Editing a minibinder against a CAP domain protein from Corynebacterium hindlerae

The surface this binder covers is a largely nonpolar patch where strands, a helix and several loops meet on a CAP domain-containing protein from Corynebacterium hindlerae. Aromatic side chains and leucines lie there beside backbone groups available for hydrogen bonding. All structures and binding effects described here are predicted by computation, and none has been measured.

Target sequence: MRLARLFAPILATAIVAGGAAPAHAQVMGSSQLPPLPAIQLPTFQLSPLPAGSSVPGVTAAPITGNALLDPVLAELNARRVAAGLQPFTYDFGLGETAYNHAVYLNNIHTMDHSGLFMEVIARVPNLGMAVPMWIDSPPHHEVLMDGTLSRVGFGLVFDQSEGRWILVAQFT

Starting binder sequence: MSSNKPPISKEEFQALLDRIDAAKGEERAALYVELAEHLEQVLKSPDPELRELAVKAANDLTMRAFKDGLAASKQQ

This is the structural model for those sequences.
């Protein structure tokens, strides 16, 4: 009988205290990234798209490119606006690097930061728990409420061995 | 979005996945929205067959939606 892991709120410990500068391309530059089974990692370049704008013939494309993540972005930005800050603009390039890191975390079963960007990581059974948990944790709160950051990207993978989402948010 | 919505059946969930596999472009994007509405509930289903199907769908969704989002952003 497999029980839920005891690591539910490990997320708060994954922030390397404001070490964005030493977080240079340390993990993501490796040519030896272990792949998930049957994964063809796209090496796509980003382009910003005004996601959430109505496009003729479409039922409102997700702002984040993933309908699971739009509510996360909306909650994060609602909290920023309530604090007097500008909402984050979604950045698909950060989404790409965040997704690659979420895949890595899932493969290795770790919470290590990518070392590339200001970053918060969550392992949660429900995605709606991520932003409240980060806001209630002072180190994560400082990242989410940092007025010098303006863009965000999310990476999301489901860890079936633990029954939890791995959510990576990266900021610039 | 409604908390009163009845749980999706395994047969309904499989049908949704089949529609996603057959769809492309804008239709597939809309079906991903529908899939997302069910995923957190079905990932916790006591039915192990439905749960296993949901895990596969969740990771296919996150990978496919990421690829589709990048492709859409580049067509601007």
């Amino acid at each position: 009988m497999r029980l839920a892991r005891l690591f539910a709120p490990i997320l708060a410990t994954a922030i390397v205290a404001g070490g964005a500068a030493p977080a240079h391309a340390q993990v993501m530059g490796s040519s030896q990234l272990p792949p998930l089974p049957a994964i063809q990692l796209p090496t796509f370049q980003l382009s910003p798209l005004p996601a959430g704008s109505s496009v003729p013939g479409v039922t409102a494309a997700p702002i984040t490119g993933n309908a699971l993540l739009d509510p996360v972005l909306a909650e994060l930005n609602a909290r920023r606006v309530a604090a007097g800050l500008q909402p984050f603009t979604y950045d698909f390039g950060l989404g790409e690097t965040a997704y690659n890191h979420a895949v890595y975390l899932n493969n290795i079963h770790t919470m290590d930061h990518s070392g590339l960007f200001m970053e918060v990581i969550a392992r949660v059974p429900n995605l709606g728990m991520a932003v409240p948990m980060w806001i209630d944790s002072p180190p994560h709160h400082e990242v989410l409420m940092d007025g010098t950051l303006s863009r965000v990207g999310f990476g999301l993978v489901f860890d079936q061995s633990e029954g939890r989402w791995i959510l990576v948010a990266q900021f610039t | 979005m409604s908390s009163n919505k009845p749980p999706i059946s395994k047969e309904e969930f499989q049908a949704l996945l089949d529609r996603i596999d057959a769809a492309k472009g804008e239709e597939r994007a809309a079906l991903y929205v529908e899939l997302a509405e069910h995923l957190e509930q079905v990932l916790k289903s006591p039915d192990p067959e439905l749960r296993e199907l949901a895990v596969k769908a969740a990771n296919d969704l996150t990978m496919r939606a990421f690829k589709d989002g990048l492709a859409a952003s580049k067509q601007q």

The 76-residue binder meets the target with its second and third helices. Each mutant is made from, and compared with, the incumbent, meaning the best design so far.

The first mutant carries Leu43Arg, and the predicted verdict is weaker binding. In the binder's second helix, Leu43 rests against the target's Phe158 and Trp165. With arginine, the binder cannot be placed reliably, plausibly because a charged group is costly to bury in this nonpolar spot. Leucine stays.

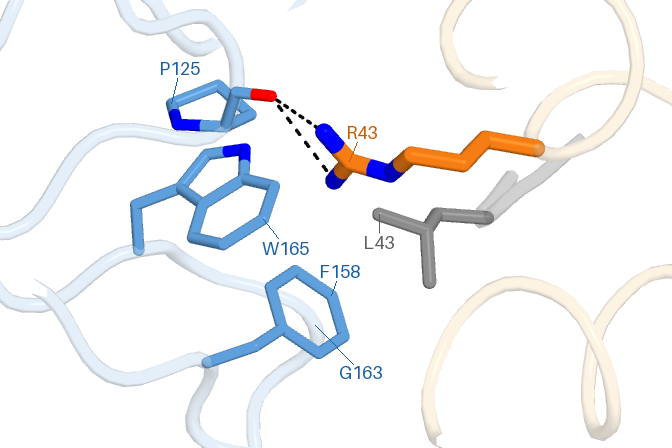
Leu43Arg beside target Phe158 and Trp165, with the old side chain gray, the new one orange and target residues blue. Each close-up shows one of several predicted models, with close polar atoms joined by dashes; the text counts only contacts that most of the models share.

If Lys44His is introduced, binding is expected to improve. The binder's lysine hydrogen-bonds to target Asn126, whereas histidine lies against target Pro125 and bonds to its backbone as the binder repositions. A compact ring that offers both a flat face and polar nitrogens may suit this loop. This mutant becomes the incumbent.

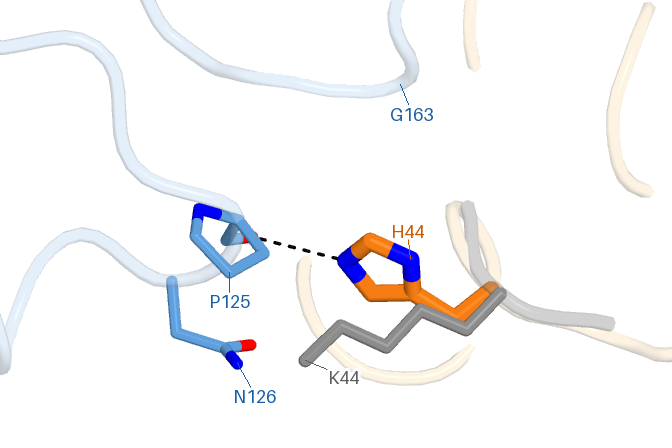
Lys44His with target Pro125, Asn126 and Gly163.

Leu61Met is likely an improvement in modelled binding. In the binder's third helix, leucine touches target Leu68, while methionine also reaches target Ala67 in an adjusted pose. Its unbranched, flexible chain probably follows the loop more closely. The edit is carried forward.

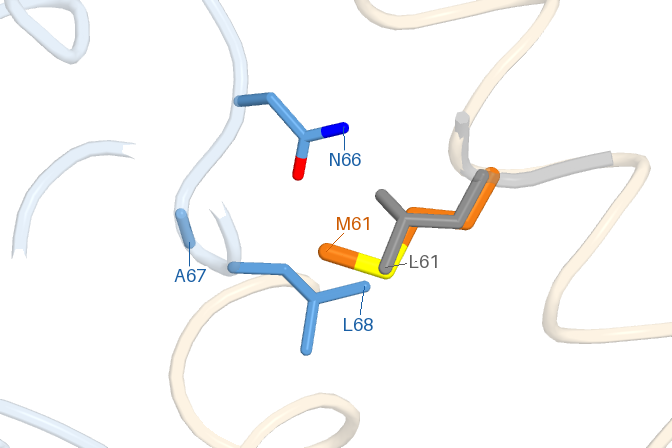
Leu61Met near target Ala67 and Leu68, with the old binder laid onto the new pose.

The binder with Glu26Thr + Leu43Phe + Ala58Lys is predicted to bind far less avidly than the incumbent. Binder Glu26 only grazes target Thr59, but binder Leu43 and Ala58 both meet target Trp165. The mutant has no dependable placement. Crowding around that tryptophan is a reasonable guess, though no edit can be blamed individually, and none is kept.

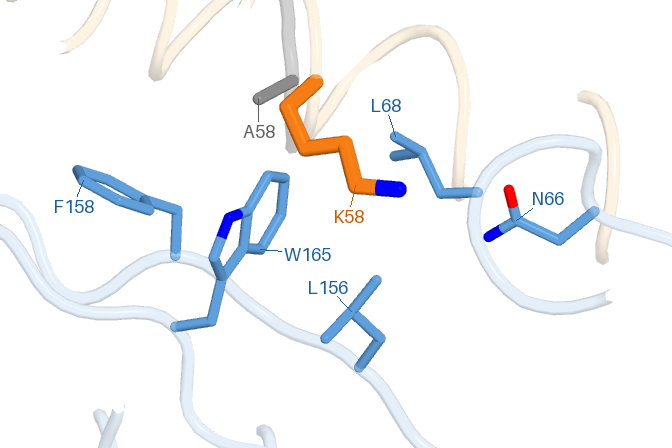
Ala58Lys laid onto the earlier pose, near target Leu68, Phe158 and Trp165.

The binder is changed by Thr62Met + Met63Val + Phe66Trp + Ser73Phe, and a large computed impairment follows. In the incumbent, Thr62 hydrogen-bonds to the backbone of target Leu156, and the other residues cover the target helix from Phe92 to Tyr99. The larger replacements may overfill this face, but the mutant's pose is too uncertain to tell. The set is dropped.

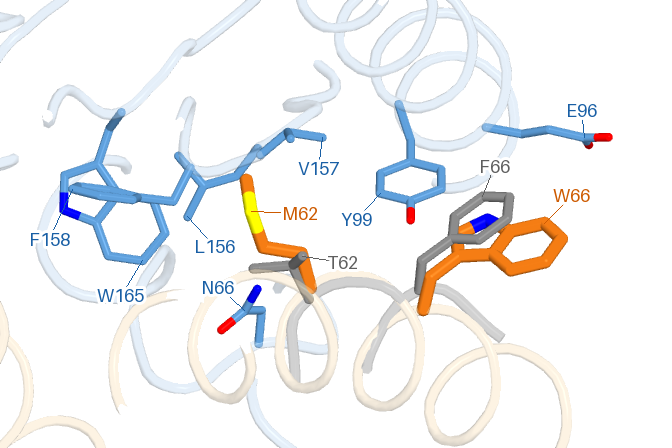
Thr62Met and Phe66Trp laid onto the earlier pose, near target Glu96, Tyr99 and Leu156.

With Phe66Leu + Gly69Ile + Ser73Ala, the binder is predicted to hold the target much more firmly. Leucine keeps phenylalanine's contacts with target Glu96 and Tyr99 but leaves Gly95. Isoleucine settles against target Gly65 and Phe92, where glycine hardly reached the latter, and binder residue 73 moves from target Phe92 to target Val55. As the binder resettles, its Arg51 also engages the target's Leu33, Pro34 and Leu36. Better nonpolar fit and this distant gain may both contribute. All three edits enter the incumbent.

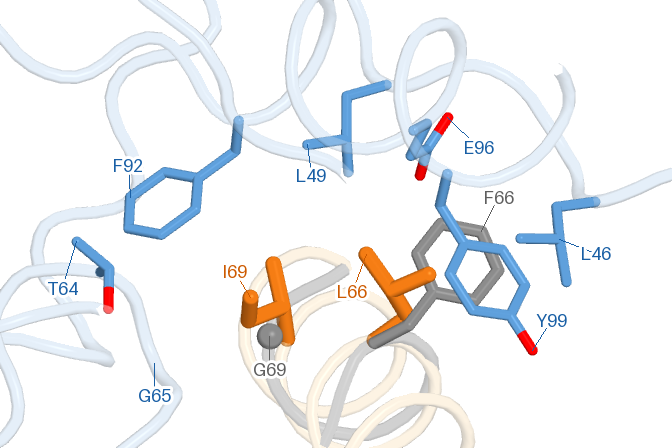
Phe66Leu and Gly69Ile near target Gly65, Phe92, Glu96 and Tyr99, with the old binder laid onto the new pose.

The next mutant carries Met63Arg, and the computed verdict is strongly destabilizing for binding. Methionine lies against target Phe44, whereas arginine merely brushes target Tyr99. The binder moves and its Arg51 loses its loop contacts, so the damage seems to extend beyond the edited site. The incumbent stands.

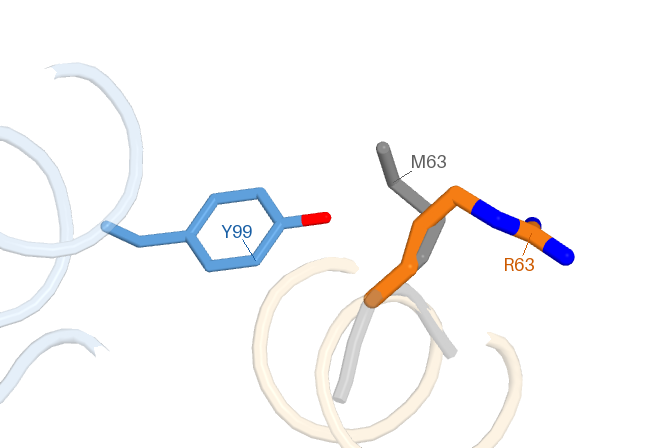
Met63Arg near target Tyr99, with the old binder laid onto the new pose.

If Glu26Asp + Leu43Asp + Val55Ala + Leu70Met is introduced, the prediction is severe impairment. Binder Leu43 and Val55 both touch target Phe158, binder Leu70 meets target Leu49, and binder Glu26 has no lasting partner. No trustworthy pose emerges for the mutant, which is discarded. Adding charge and removing nonpolar surface around target Phe158 could explain this, although the edits are not separated.

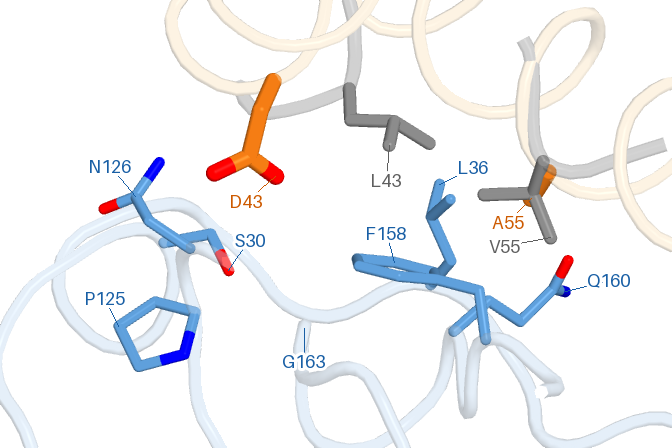
Val55Ala and Leu43Asp laid onto the earlier pose, near target Pro125, Phe158 and Gln160.

Arg51His is likely a major setback for modelled binding. Early in the binder's third helix, arginine lies along target Leu33 and Leu36 and hydrogen-bonds to the backbone of Pro34. Histidine loses all of this and only skims target Phe158 and Gln160, presumably lacking the reach. Arginine is retained.

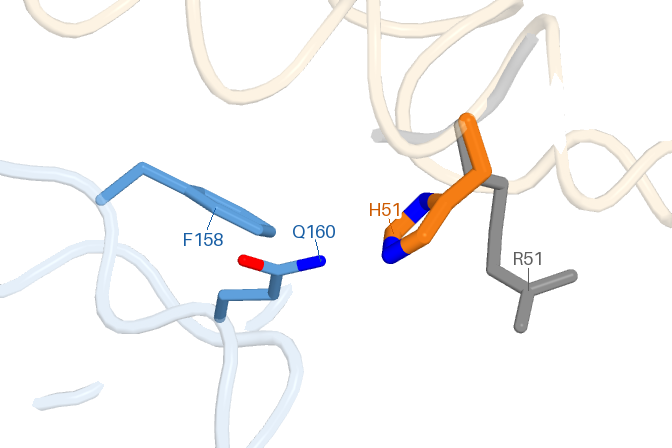
Arg51His near target Phe158 and Gln160, with the old binder laid onto the new pose.

The binder with His44Arg is expected to bind less avidly than the incumbent. Arginine preserves the hydrogen bond to the backbone of target Pro125 but gives up histidine's close fit against target Ser30 and Pro125. Since lysine also fares worse, the ring's shape appears to matter beyond hydrogen bonding alone. Histidine remains.

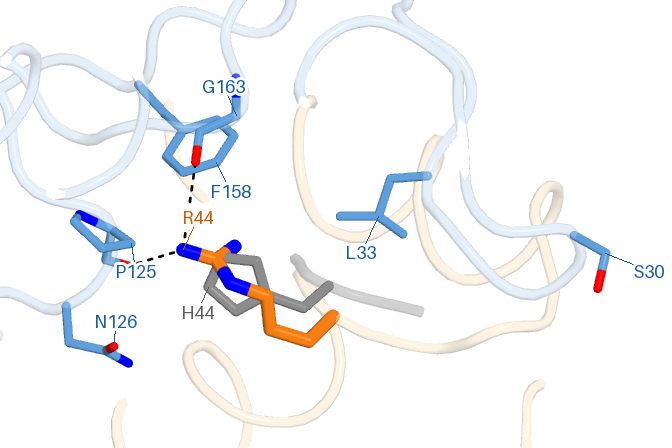
His44Arg with target Ser30, Pro125 and Asn126.

The binder is changed by Ala71Glu, and no net effect on binding is predicted. Neither residue makes a persistent contact with the target, so the new charge probably stays in solvent. The incumbent keeps alanine.

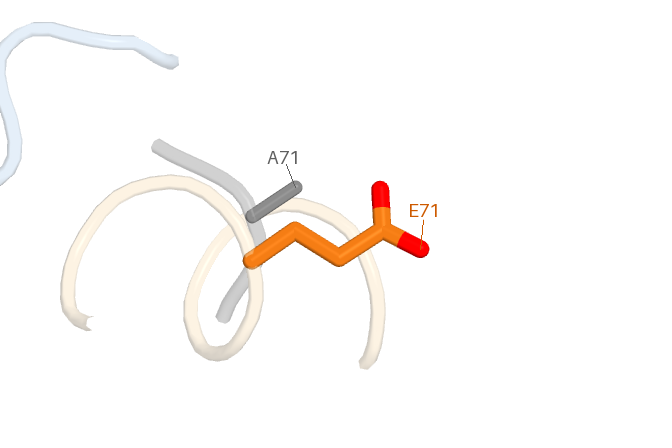
Ala71Glu, with no target residue close enough to be drawn.

With Leu39Tyr + Ala58Leu + Asn59Tyr, the modelled binder holds the target far less firmly. In the incumbent, Leu39 meets target Leu68, Ala58 meets target Trp165, and Asn59 bonds to the backbone of target Phe158. Every replacement is bulkier and might force the surfaces apart, but without a reliable mutant pose the cause stays open. None is adopted.

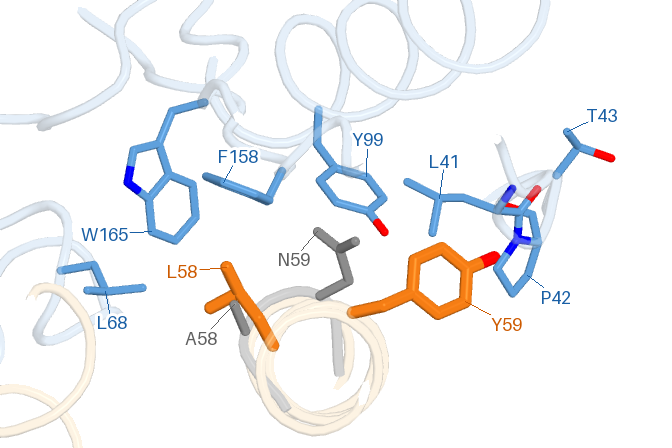
Asn59Tyr and Ala58Leu laid onto the earlier pose, near target Leu41, Phe158 and Trp165.

For the mutant Val55Leu, the predicted verdict is much weaker binding. Both side chains contact target Phe158 and Gln160. Elsewhere, binder Glu40 gains a bond to the backbone of target Leu127, and binder Leu66 loses target Glu96. These contacts do not explain so large a loss. Valine stays.

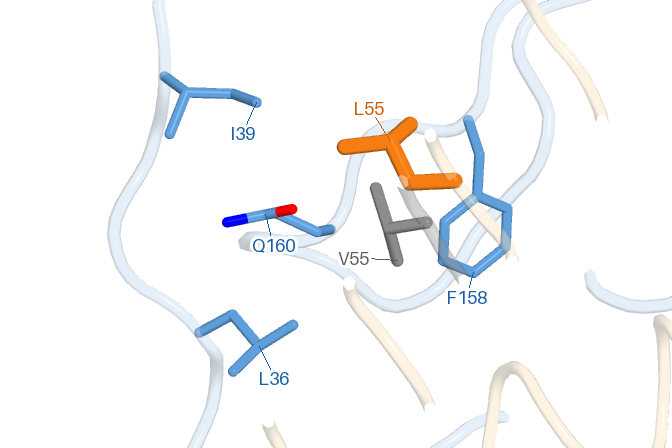
Val55Leu with target Leu36, Phe158 and Gln160.

If Ala65Trp is introduced, binding is expected to suffer. Alanine sits against target Asn66, and tryptophan adds target Thr64, Gly65 and Phe92. Touching more residues need not mean fitting better, and the large ring may bring strain that the contacts do not reveal. The edit is left behind.

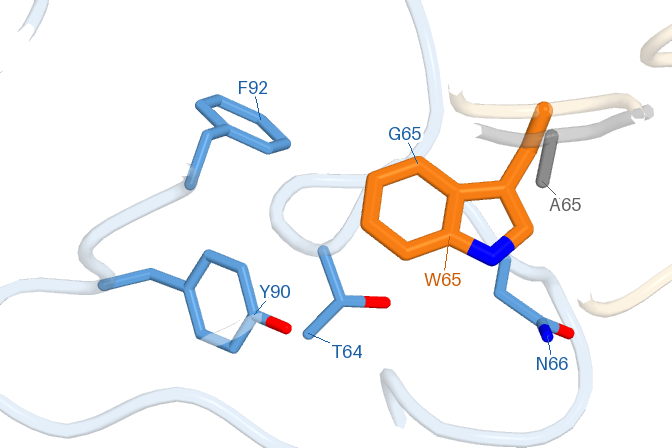
Ala65Trp with target Thr64, Gly65, Asn66 and Phe92.

Arg51Pro + Ile69Phe + Leu70Tyr is likely a large setback in computed binding. It removes the arginine that reaches target Pro34 and puts aromatic rings where aliphatic chains met target Phe92 and Leu49. Proline can also disturb a helix. Any of these could account for the mutant's uncertain placement, and the incumbent is unchanged.

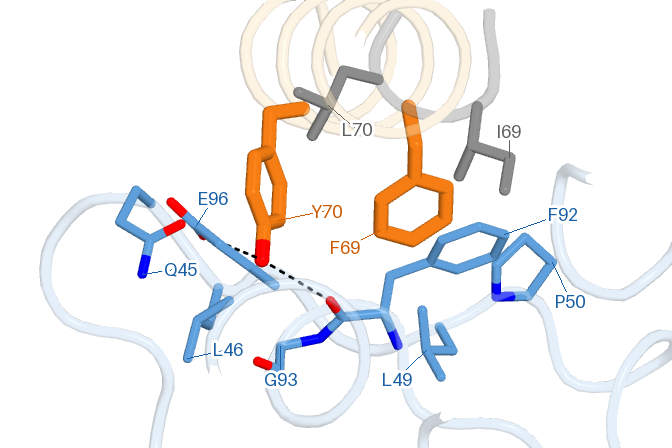
Ile69Phe and Leu70Tyr with target Leu49, Phe92 and Glu96.

The binder with Phe13Leu + Thr62Val + Met63Arg + Ala65Thr is predicted to bind more avidly than the incumbent, and replaces it. Valine gives up threonine's backbone bond to target Leu156 but still touches that residue and adds target Tyr99. Arginine now lies along target Pro42, Phe44 and Tyr99 and bonds to the backbone of Pro42 and Thr43. Binder Thr65 only grazes target Gly65 and Asn66, and residue 13, in the binder's first helix, has no steady partner before or after.

Elsewhere, binder His44 gains target Phe158 and binder Lys74 gains target Ser47, while binder Asn59 and Leu66 lose target Leu41 and Glu96, respectively. Met63Arg alone is strongly unfavorable, so its effect seems to depend on its companions. Neighboring Val62 may help it settle, but no mutant isolates that idea.

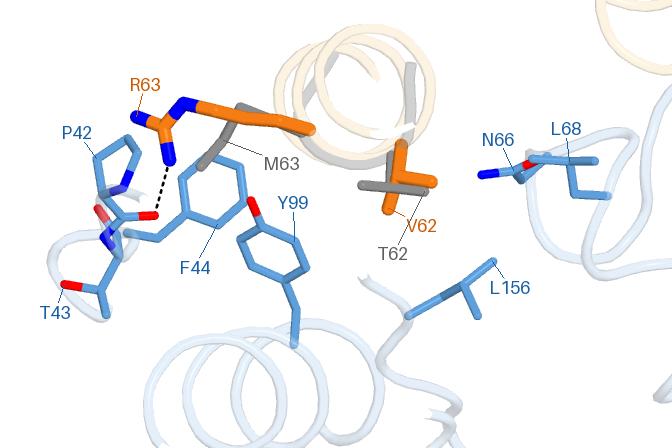
Met63Arg and Thr62Val with target Pro42, Thr43, Phe44, Tyr99 and Leu156.

The binder is changed by Glu40Phe, and a severe predicted impairment follows. This second-helix glutamate makes only glancing contact with target Asn126, yet phenylalanine leaves the binder without a credible placement. The contacts offer little explanation, though a bulky nonpolar ring may be ill suited beside this polar residue. Glutamate is kept.

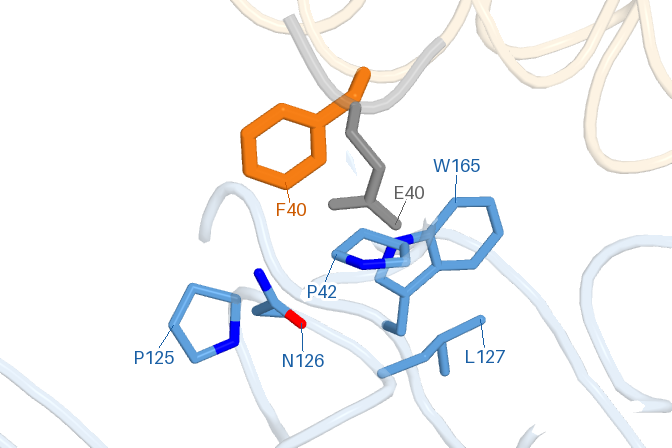
Glu40Phe with target Asn126, Leu127 and Trp165.

With Pro48Ala, the binder is expected to hold the target about as firmly as before. At the start of the third helix, either residue just brushes target Leu36, so little appears to depend on it. Proline remains.

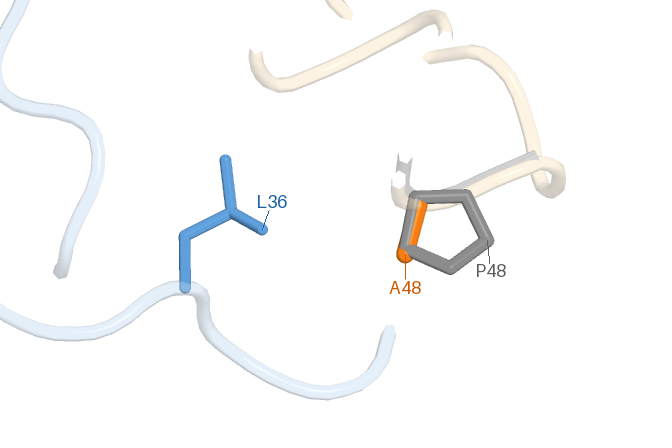
Pro48Ala beside target Leu36.

The best design overall carries Phe13Leu + Lys44His + Leu61Met + Thr62Val + Met63Arg + Ala65Thr + Phe66Leu + Gly69Ile + Ser73Ala. It is predicted to bind far better than the starting binder, and its interface is modelled with confidence.

Final binder sequence: MSSNKPPISKEELQALLDRIDAAKGEERAALYVELAEHLEQVLHSPDPELRELAVKAANDMVRRTLKDILAAAKQQ

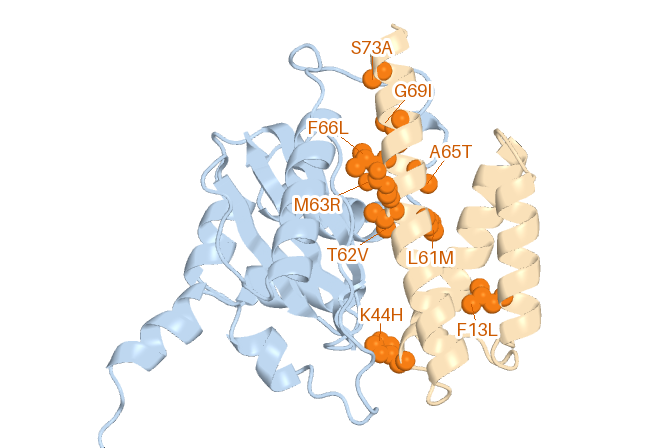
The whole final complex, with the target pale blue, the binder pale orange and side chains that differ from the start as orange spheres.

Against this target, the predictions favor modest nonpolar side chains around its Phe158 and Trp165, supplied by binder Leu43, Val55 and Ala58. They also favor binder Met61 against target Ala67 and Leu68 and, within the combinations tried, aliphatic residues at binder positions 62, 66 and 69 along the target helix. The favored polar contacts go largely to the target's backbone: binder His44 to Pro125, binder Arg51 to Pro34, and binder Asn59 to Phe158. Binder Arg63 joins them only alongside its companion edits.

The predictions disfavor charge at binder position 43, long basic chains at 44, a shorter histidine at 51, leucine at 55, and large aromatic rings at 40 or 65. Sets of edits that add several aromatic rings also fare poorly. Overall, they favor a snug, mostly aliphatic face bordered by side chains that can reach the backbone of the target's loops.